The starting design was a 79-residue helical minibinder set against an aryl-sulfate sulfotransferase from Clostridium sp., possibly a single domain of that enzyme.

Target sequence: MIRGEIPMKNAAYRIVYVGNNMIFGFDINKFASVNRLGEVEKIYDLRDQWAIHHDYAYDSKNNCLDILVTKNNTKTVEDYIIKLDLKSGKVTQPMDFKDYMADVEKKADEKTTESVRSSTDGLDWIHFNTINVVNGGDLILSSRELSTIIRVNNVYTKPVLEHFIADYSVWK

Starting binder sequence: PLFRLSEEEERRIESSSFFPGLVRFQRNALDHTEYAIFALRVIKQLHPESARYFVAYAEAEGVDLTDEQWRELERIVEQ

Co-folded model of the target and the binder:
């Protein structure tokens, strides 16, 4: 009873398998790489700029994680993707979806009561909850708030949102 | 009970930045009891102060472990 009733914001973390290691989030902003013996071989620290939200995916062609995140100390939540290079541990290539869907974010901001969005959570206008690598650098995302699926191509160079797919069954 | 936690200890663990990751390990142990010892070894390395909490949670939730497995969890916490 005691611990299963505590509300958990990051409940859907998954383990990704990279070579002989398992990589998973274990904090609001950290990943561990653990070998088959349970020995922690590396810790990846996103530091205080980013908070992990819901999901991340391994891009084997580019040896990186694509991570759904919030940029801390901003007015919105759950609307960034970052690249974590698994060799260097560097975070690069932040993609802010406000730069691509400004109209959608603006409409959400105008409709939302300040009491919900001025709390510690910020404006939840898109709420990404899944990410999958389709091809190296090409992603499929789901948005709970928009009830849609978003294709992103060339995420590490010049991202292009190609299509919106409104059918979650594509994610099976 | 193998371990009893004070309310202060519970609050400290539950308010730590490690707690969301700890919940992940707890769920895995409920779903896949064979991984409980592995999870505890990992917890001991990442956030050792959560080790007692993890074992207390597993016991309270009735994770289906053998007596030998429970003794191993206790041994790992006490190292």
């Amino acid at each position: 009873m005691i611990r299963g009733e505590i509300p958990m914001k990051n409940a859907a973390y998954r383990i990704v398998y990279v070579g002989n290691n398992m990589i998973f989030g274990f904090d609001i902003n950290k990943f561990a790489s653990v070998n088959r013996l349970g020995e922690v071989e590396k810790i990846y620290d996103l530091r205080d700029q980013w908070a992990i939200h819901h999901d991340y995916a391994y891009d084997s062609k580019n040896n990186c994680l694509d991570i759904l995140v919030t940029k801390n100390n901003t007015k919105t939540v759950e609307d960034y993707i970052i690249k974590l290079d698994l060799k260097s541990g560097k975070v690069t290539q932040p993609m802010d979806f406000k730069d691509y869907m400004a109209d959608v974010e603006k409409k959400a901001d105008e409709k939302t009561t300040e009491s919900v969005r001025s709390s510690t959570d910020g404006l939840d206008w898109i709420h990404f909850n899944t990410i999958n690598v389709v091809n190296g650098g090409d992603l499929i995302l789901s948005s709970r708030e928009l009830s849609t699926i978003i294709r992103v191509n060339n995420v590490y160079t010049k991202p292009v949102l190609e299509h919106f797919i409104a059918d979650y069954s594509v994610w099976k | 009970p193998l371990f009893r936690l004070s309310e202060e200890e519970e609050r400290r663990i539950e308010s730590s930045s490690f707690f969301p990751g700890l919940v992940r390990f707890q769920r895995n142990a409920l779903d896949h009891t064979e991984y409980a010892i592995f999870a505890l070894r990992v917890i001991k390395q990442l956030h050792p102060e959560s080790a007692r909490y993890f074992v207390a949670y597993a016991e309270a939730e009735g994770v289906d472990l053998t007596d030998e497995q429970w003794r191993e969890l206790e041994r790992i916490v006490e190292q």

The binder lay on the target mainly through its second and third helices. From helix 2, F18 and F25 rested on the target's strand residues F26 and F24, F19 and V23 met target M8, and R24 hydrogen-bonded to the backbone of target Y13. From helix 3, F38, V42 and L46 covered a largely nonpolar surface including target M22, F24, F26, A32, V34 and V40, while Q45 bonded to the backbone of target G38 and V40. Binder S17 bonded to target D27, and binder Y57 leaned on target R3.

All structures and binding outcomes here were model predictions, and experiments might show otherwise. Each mutant was built on the best design up to that point, the incumbent, and compared with it.

## Mutant 1: positions 14 and 19

With E to D at position 14 and F to M at position 19, predicted binding was weaker. Binder E14 had only grazed target R3 and I6, whereas F19 had rested against target M8. The model could not place the mutant reliably. Losing the aromatic ring was a plausible cause, though aspartate's poorer fit to a helix could also have mattered.

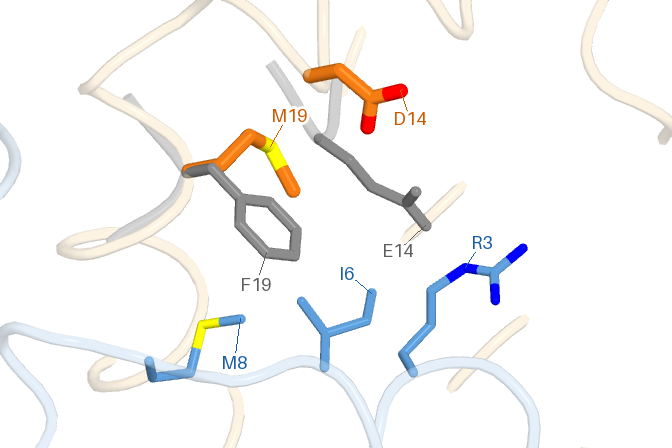
E to D at position 14 and F to M at position 19, overlaid on the earlier pose near target R3, I6 and M8, with old side chains gray, new ones orange and target residues blue. In every panel, a dashed line is a polar contact in that particular model; the text follows the consensus of the predictions, so the two can differ.

## Mutant 2: positions 26 and 57

Q to F at position 26 and Y to W at position 57 were together predicted to be neutral. Neither residue at binder position 26 engaged the target consistently. W57 lay against target I6 where the tyrosine had met R3, and binder F18 and V23 gained contacts with target D27 and I6. These brought no clear advantage, and the starting design remained the incumbent.

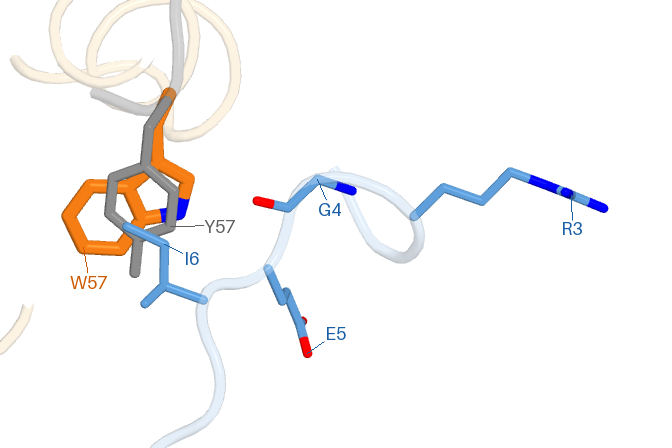
Y to W at position 57, with target R3, G4, E5 and I6.

## Mutant 3: positions 27 and 57

The mutant carrying R to G at position 27 and Y to F at position 57 underperformed in silico. Binder R27 had lacked a stable partner, Y57 had touched target R3, and no dependable new arrangement emerged. Glycine may have loosened helix 2, but its effect could not be separated from the loss of the tyrosine hydroxyl.

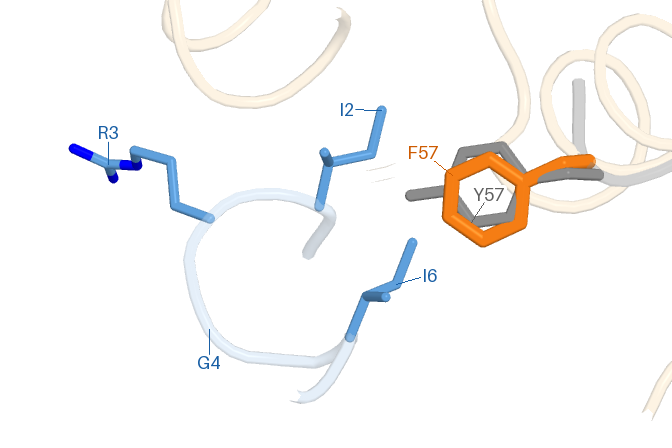
Y to F at position 57, with target I2, R3, G4 and I6.

## Mutant 4: positions 42 and 57

V to Q at position 42, paired with Y to F at position 57, made the binder less likely to bind, by the model. Its placement became uncertain. Binder V42 had sat against target V34, a nonpolar neighbor that probably suited a longer, polar side chain poorly. F57 had now appeared in two weaker mutants, however, and could have contributed.

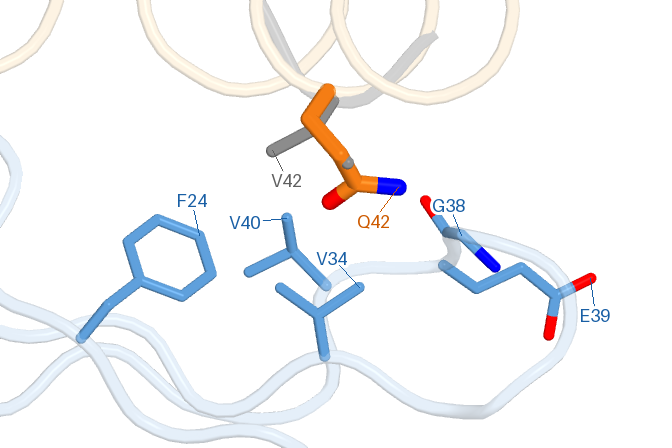
V to Q at position 42, overlaid on the earlier pose among target F24, V34, G38 and V40.

## Mutant 5: positions 21 and 24

G to I at position 21 and R to H at position 24 were predicted to stabilize the complex greatly, and this mutant became the incumbent. Binder G21 had scarcely reached target F26, whereas I21 fitted against both target F24 and F26. H24 rested on target I15 in place of the arginine's contacts with Y13. The binder settled somewhat differently, adding contacts from S17 to target D27 and from F38 to target L37. Filling the space beside two aromatic rings with hydrocarbon was an attractive explanation, although neither edit was tested alone.

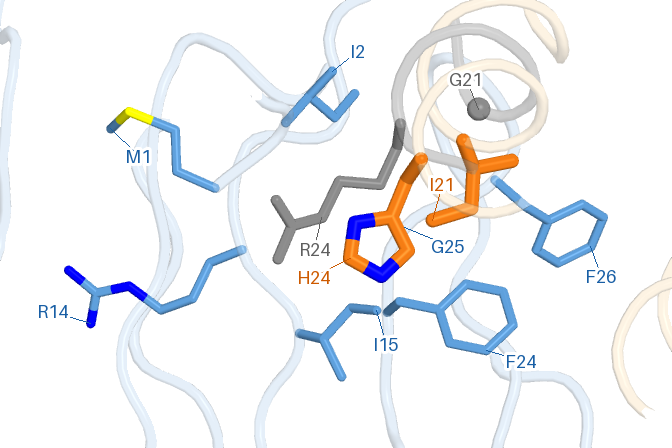
G to I at position 21 and R to H at position 24, with target I15, F24, G25 and F26.

## Mutant 6: positions 17 and 25

Predicted binding weakened with S to G at position 17 and F to M at position 25. Binder S17 had hydrogen-bonded to target D27, but in the displaced complex G17 only brushed target F26. Binder M25 failed to keep the phenylalanine's contact with target F24. Either the missing hydroxyl or the missing ring could have accounted for the decline.

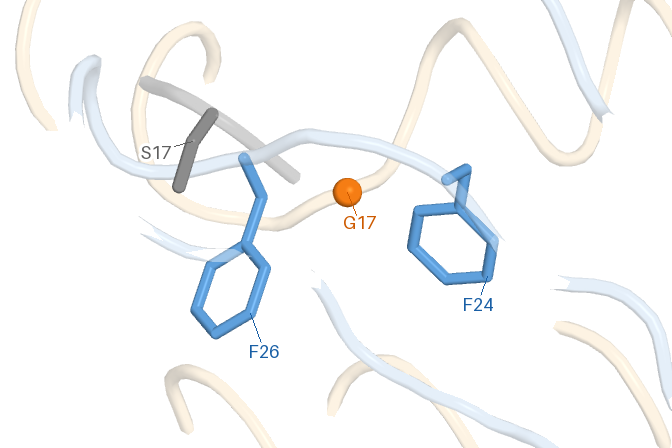
S to G at position 17, with the old binder overlaid on the new pose near target F24 and F26.

## Mutant 7: positions 18 and 46

F to H at position 18 and L to R at position 46 were predicted to be severely deleterious. Binder F18 had covered target F26, and L46 had nestled among target F24, F26, A32 and V40. The model found no convincing complex. Both edits brought polar groups to the same hydrophobic patch, where burying an arginine's charge would probably have been especially costly.

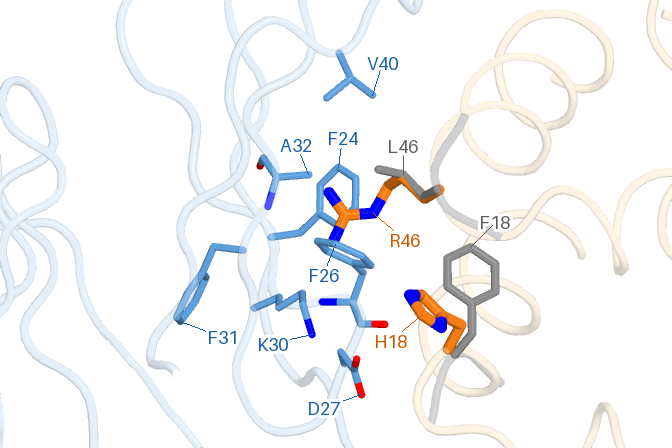
F to H at position 18 and L to R at position 46, overlaid on the earlier pose near target F24, F26, A32 and V40.

## Mutant 8: positions 26 and 78

With Q to M at position 26 and E to N at position 78, the binder outperformed the incumbent in silico and replaced it. Unlike the glutamine, M26 reached target P7, giving the proline ring a flexible, nonpolar partner. As the binder adjusted, its P20 formed a backbone-to-backbone hydrogen bond with target Y13 and its V23 met target A12. Binder position 78 had no lasting contact before or after, which made methionine the likelier contributor without proving it.

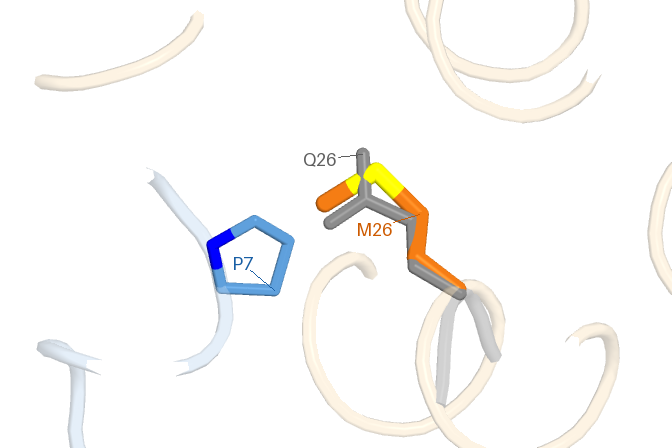
Q to M at position 26, with the old binder overlaid on the new pose beside target P7.

## Mutant 9: positions 5 and 57

L to V at position 5 and Y to W at position 57 were predicted to destabilize the complex. Binder L5 had skimmed target R3, while V5 met I2; W57 traded the tyrosine's contact with target P7 for I2 and I6. Other contacts appeared, including binder M26 with target I6, but the recently gained links to target Y13 and A12 vanished. Extra contact near the start of the target chain apparently did not compensate.

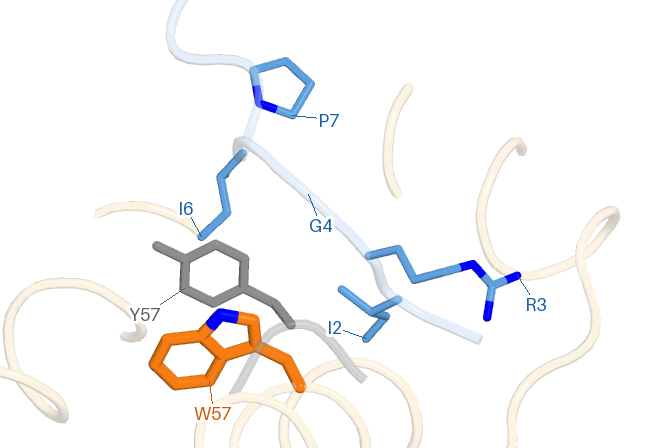
Y to W at position 57, with target I2, R3, I6 and P7.

## Mutant 10: positions 3 and 25

The combination of F to N at position 3 and F to H at position 25 was far less likely to bind, by the model, and could not be positioned with any certainty. Binder F3 had made no regular contact, whereas F25 had lain against target F24. A polar imidazole probably matched that ring poorly, though losing F3 might also have disturbed the binder's own fold.

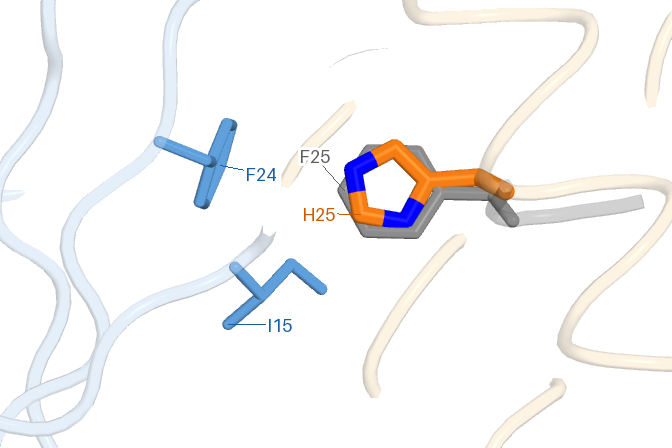
F to H at position 25, with target I15 and F24.

## Mutant 11: positions 10 and 45

After E to D at position 10 and Q to F at position 45, predicted binding was much weaker. In the incumbent, binder E10 formed a salt bridge with target R3, and Q45 bonded to the backbone of target G38 and V40. No reliable structure resulted. Aspartate kept the charge with less reach, and a phenyl ring could not make the amide's hydrogen bonds, so both interactions may have suffered.

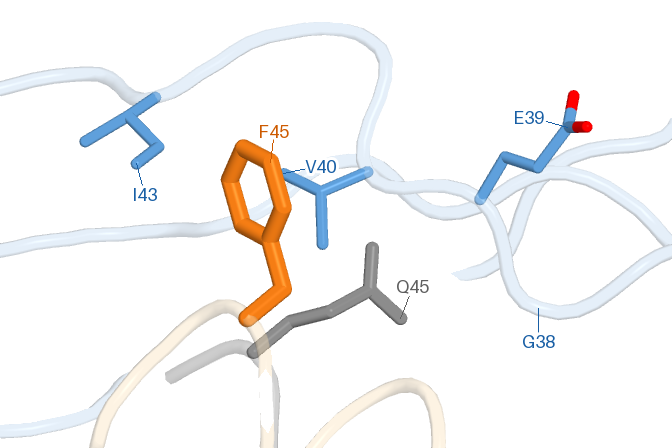
Q to F at position 45, with target G38, E39, V40 and I43.

## Mutant 12: positions 25 and 42

F to H at position 25, this time with V to R at position 42, underperformed badly in silico. The original binder residues had met target F24, and target V34 and G38, respectively, and the mutant's placement was unresolved. As with glutamine earlier, a long polar residue at position 42 seemed ill suited to a snug nonpolar site, although H25 might have sufficed to cause the loss.

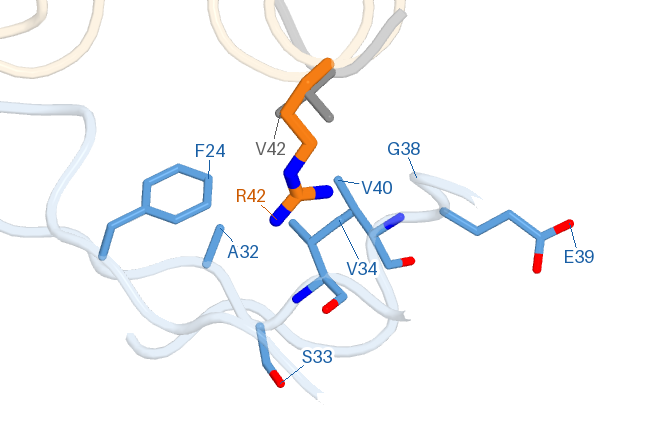
V to R at position 42, overlaid on the earlier pose among target F24, V34, G38 and V40.

## Mutant 13: positions 18 and 21

F to V at position 18 and I to T at position 21 were predicted to destabilize the complex markedly. Binder V18 still touched target F26, but T21 left target F24 and F26 for I15. The binder moved, bringing its F25 against target I15 and M22 and detaching its S17 from target D27 and I28. The smaller side chains probably no longer held helix 2 in place over the aromatic patch.

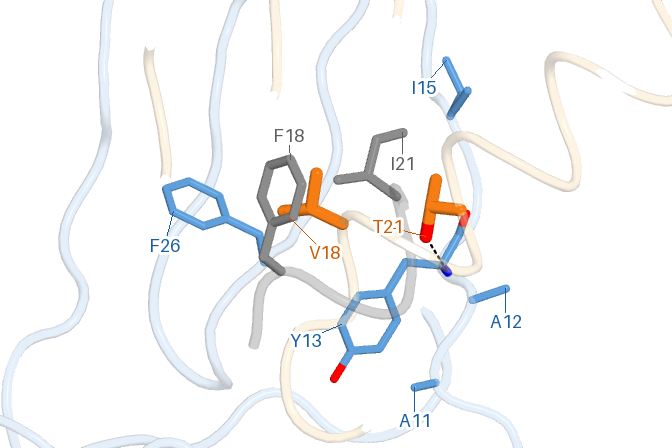
F to V at position 18 and I to T at position 21, with the old binder overlaid on the new pose near target Y13, I15 and F26.

## Mutant 14: positions 19 and 20

The model rated a binder with F to V at position 19 and P to W at position 20 as less likely to bind. V19 kept the contact with target I6 but lost N10. W20 spread over target N10 and Y13 without the proline's backbone hydrogen bond to Y13. Binder I21 gained target I15, while binder V23 lost target A12. A close backbone fit along this target loop seemed to matter more than added bulk.

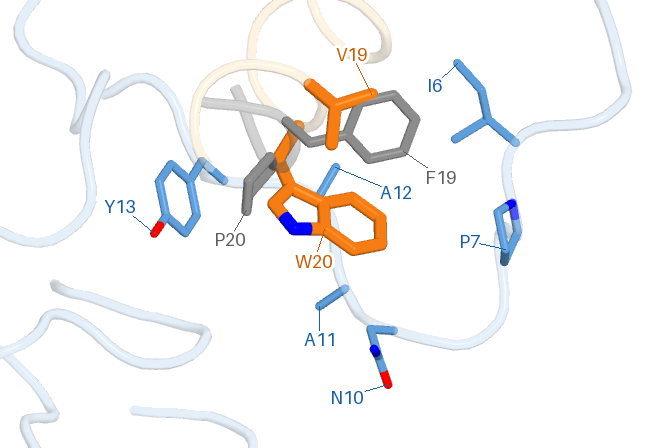
F to V at position 19 and P to W at position 20, with target I6, N10, A12 and Y13.

## Mutant 15: positions 38 and 57

F to Y at position 38 and Y to R at position 57 were predicted to be strongly deleterious. Binder Y38 retained the contacts with target M22, L37 and G38 and added a hydrogen bond to the backbone of target N35, so its own contacts did not explain the result. Binder R57 left target P7 and hardly reached E5, while the bond from binder P20 to target Y13 and the contact from binder V23 to target A12 disappeared. These losses offered the likelier explanation.

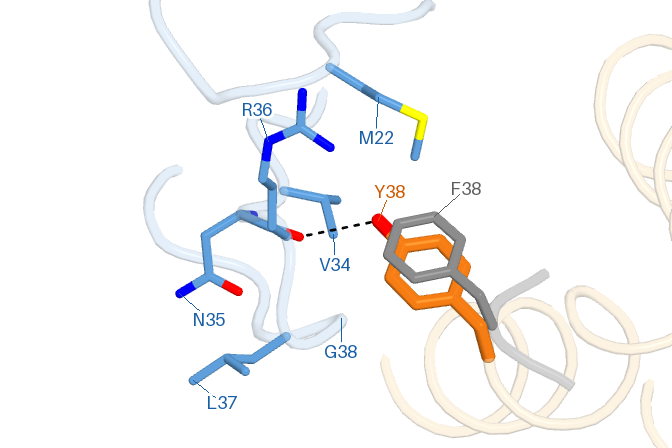
F to Y at position 38, with target M22, N35, L37 and G38.

## Mutant 16: positions 14 and 26

Predicted binding fell sharply with E to N at position 14 and M to F at position 26. Binder N14 lost the glutamate's faint contact with target I6. The binder adopted another orientation, with its F26 against target I15 and M22 instead of P7. The rigid ring perhaps could not reproduce methionine's fit. It had been tolerated in mutant 2, but there it displaced no existing contact.

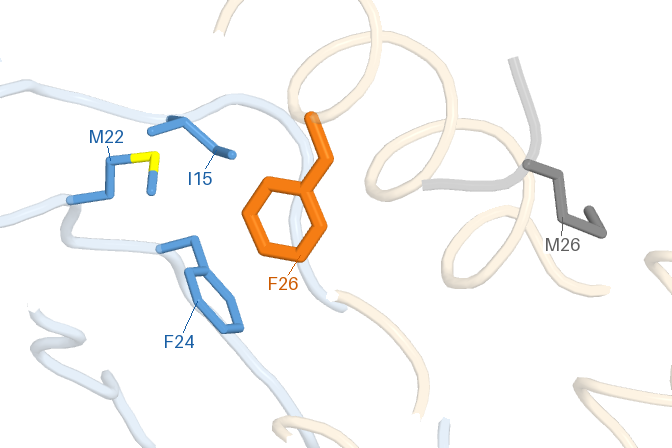
M to F at position 26, with the old binder overlaid on the new pose near target I15, M22 and F24.

## Mutant 17: positions 24 and 25

H to N at position 24 with F to T at position 25 greatly underperformed the incumbent in silico. Binder H24 had bonded to the backbone of target Y13 and rested on I15, while F25 had met target F24. The model could not settle on a complex. Replacing neighboring rings with small polar groups probably stripped too much surface from helix 2.

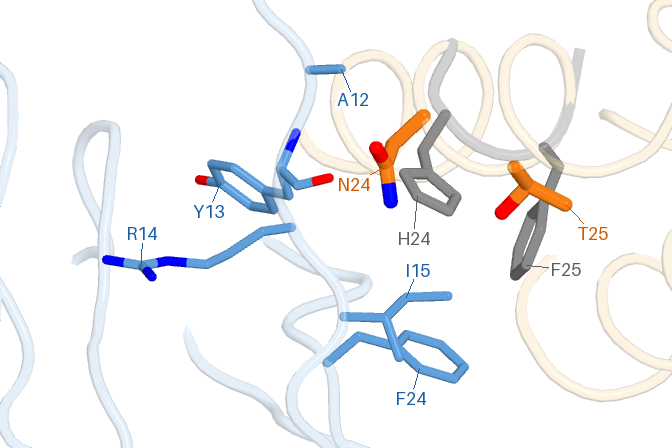
H to N at position 24 and F to T at position 25, overlaid on the earlier pose near target Y13, I15 and F24.

## Mutant 18: positions 27 and 57

With R to T at position 27 and Y to D at position 57, the binder was much less likely to bind, by the model. Binder R27, unpartnered at the start, bonded in the incumbent to the backbone of target P7 and N10; threonine was presumably too short to do so. Binder D57 met target M1 instead of P7. Binder F38 gained target V34, but the links from binder P20 and V23 to target Y13 and A12 were again lost.

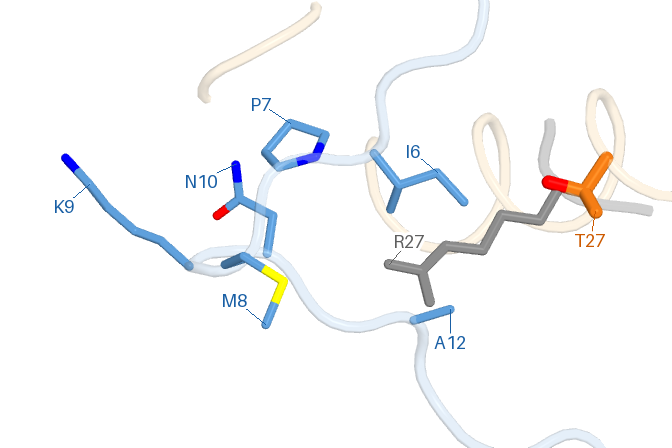
R to T at position 27, with target P7, M8, K9 and N10.

## The final design and the target's preferences

The best design was mutant 8, which carried G to I at position 21, R to H at position 24, Q to M at position 26 and E to N at position 78. Its predicted binding was far stronger than that of the start, and its interface was modelled with confidence.

Final binder sequence: PLFRLSEEEERRIESSSFFPILVHFMRNALDHTEYAIFALRVIKQLHPESARYFVAYAEAEGVDLTDEQWRELERIVNQ

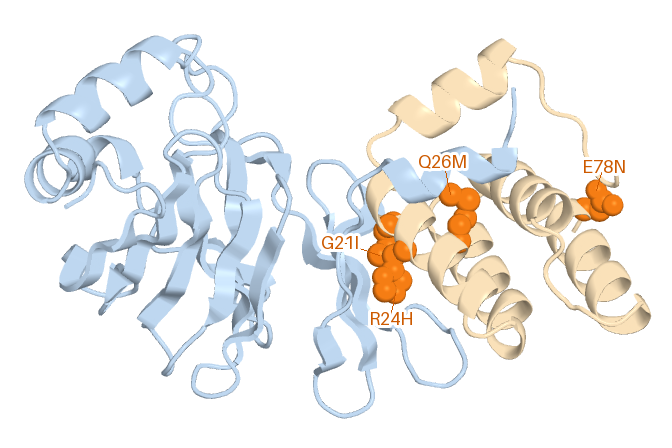
The whole final complex, with the target pale blue, the binder pale orange and the side chains that differ from the start as orange spheres.

Because edits came in pairs, the preferences at single positions remained inferences. Above all, the predictions favored hydrophobic cover for target F24 and F26, supplied by binder F18, I21, F25 and L46. Compact V42 and aromatic F38 extended that cover across target V34, M22 and L37.

Along the target's first helix and the following loop, the predictions favored aromatic F19 against I6 and N10, flexible M26 and aromatic Y57 against P7, and a close fit of binder P20, V23 and H24 to target A12, Y13 and I15. Around these contacts they favored polar side chains with the reach to meet particular partners: binder E10 for target R3, S17 for target D27, R27 for the backbone of target P7 and N10, and Q45 for the backbone of target G38 and V40.

The predictions disfavored polar, charged or smaller replacements over the hydrophobic patch, the removal of side chains bonded to the target backbone, and new contacts gained at the expense of the fit along target A12 and Y13.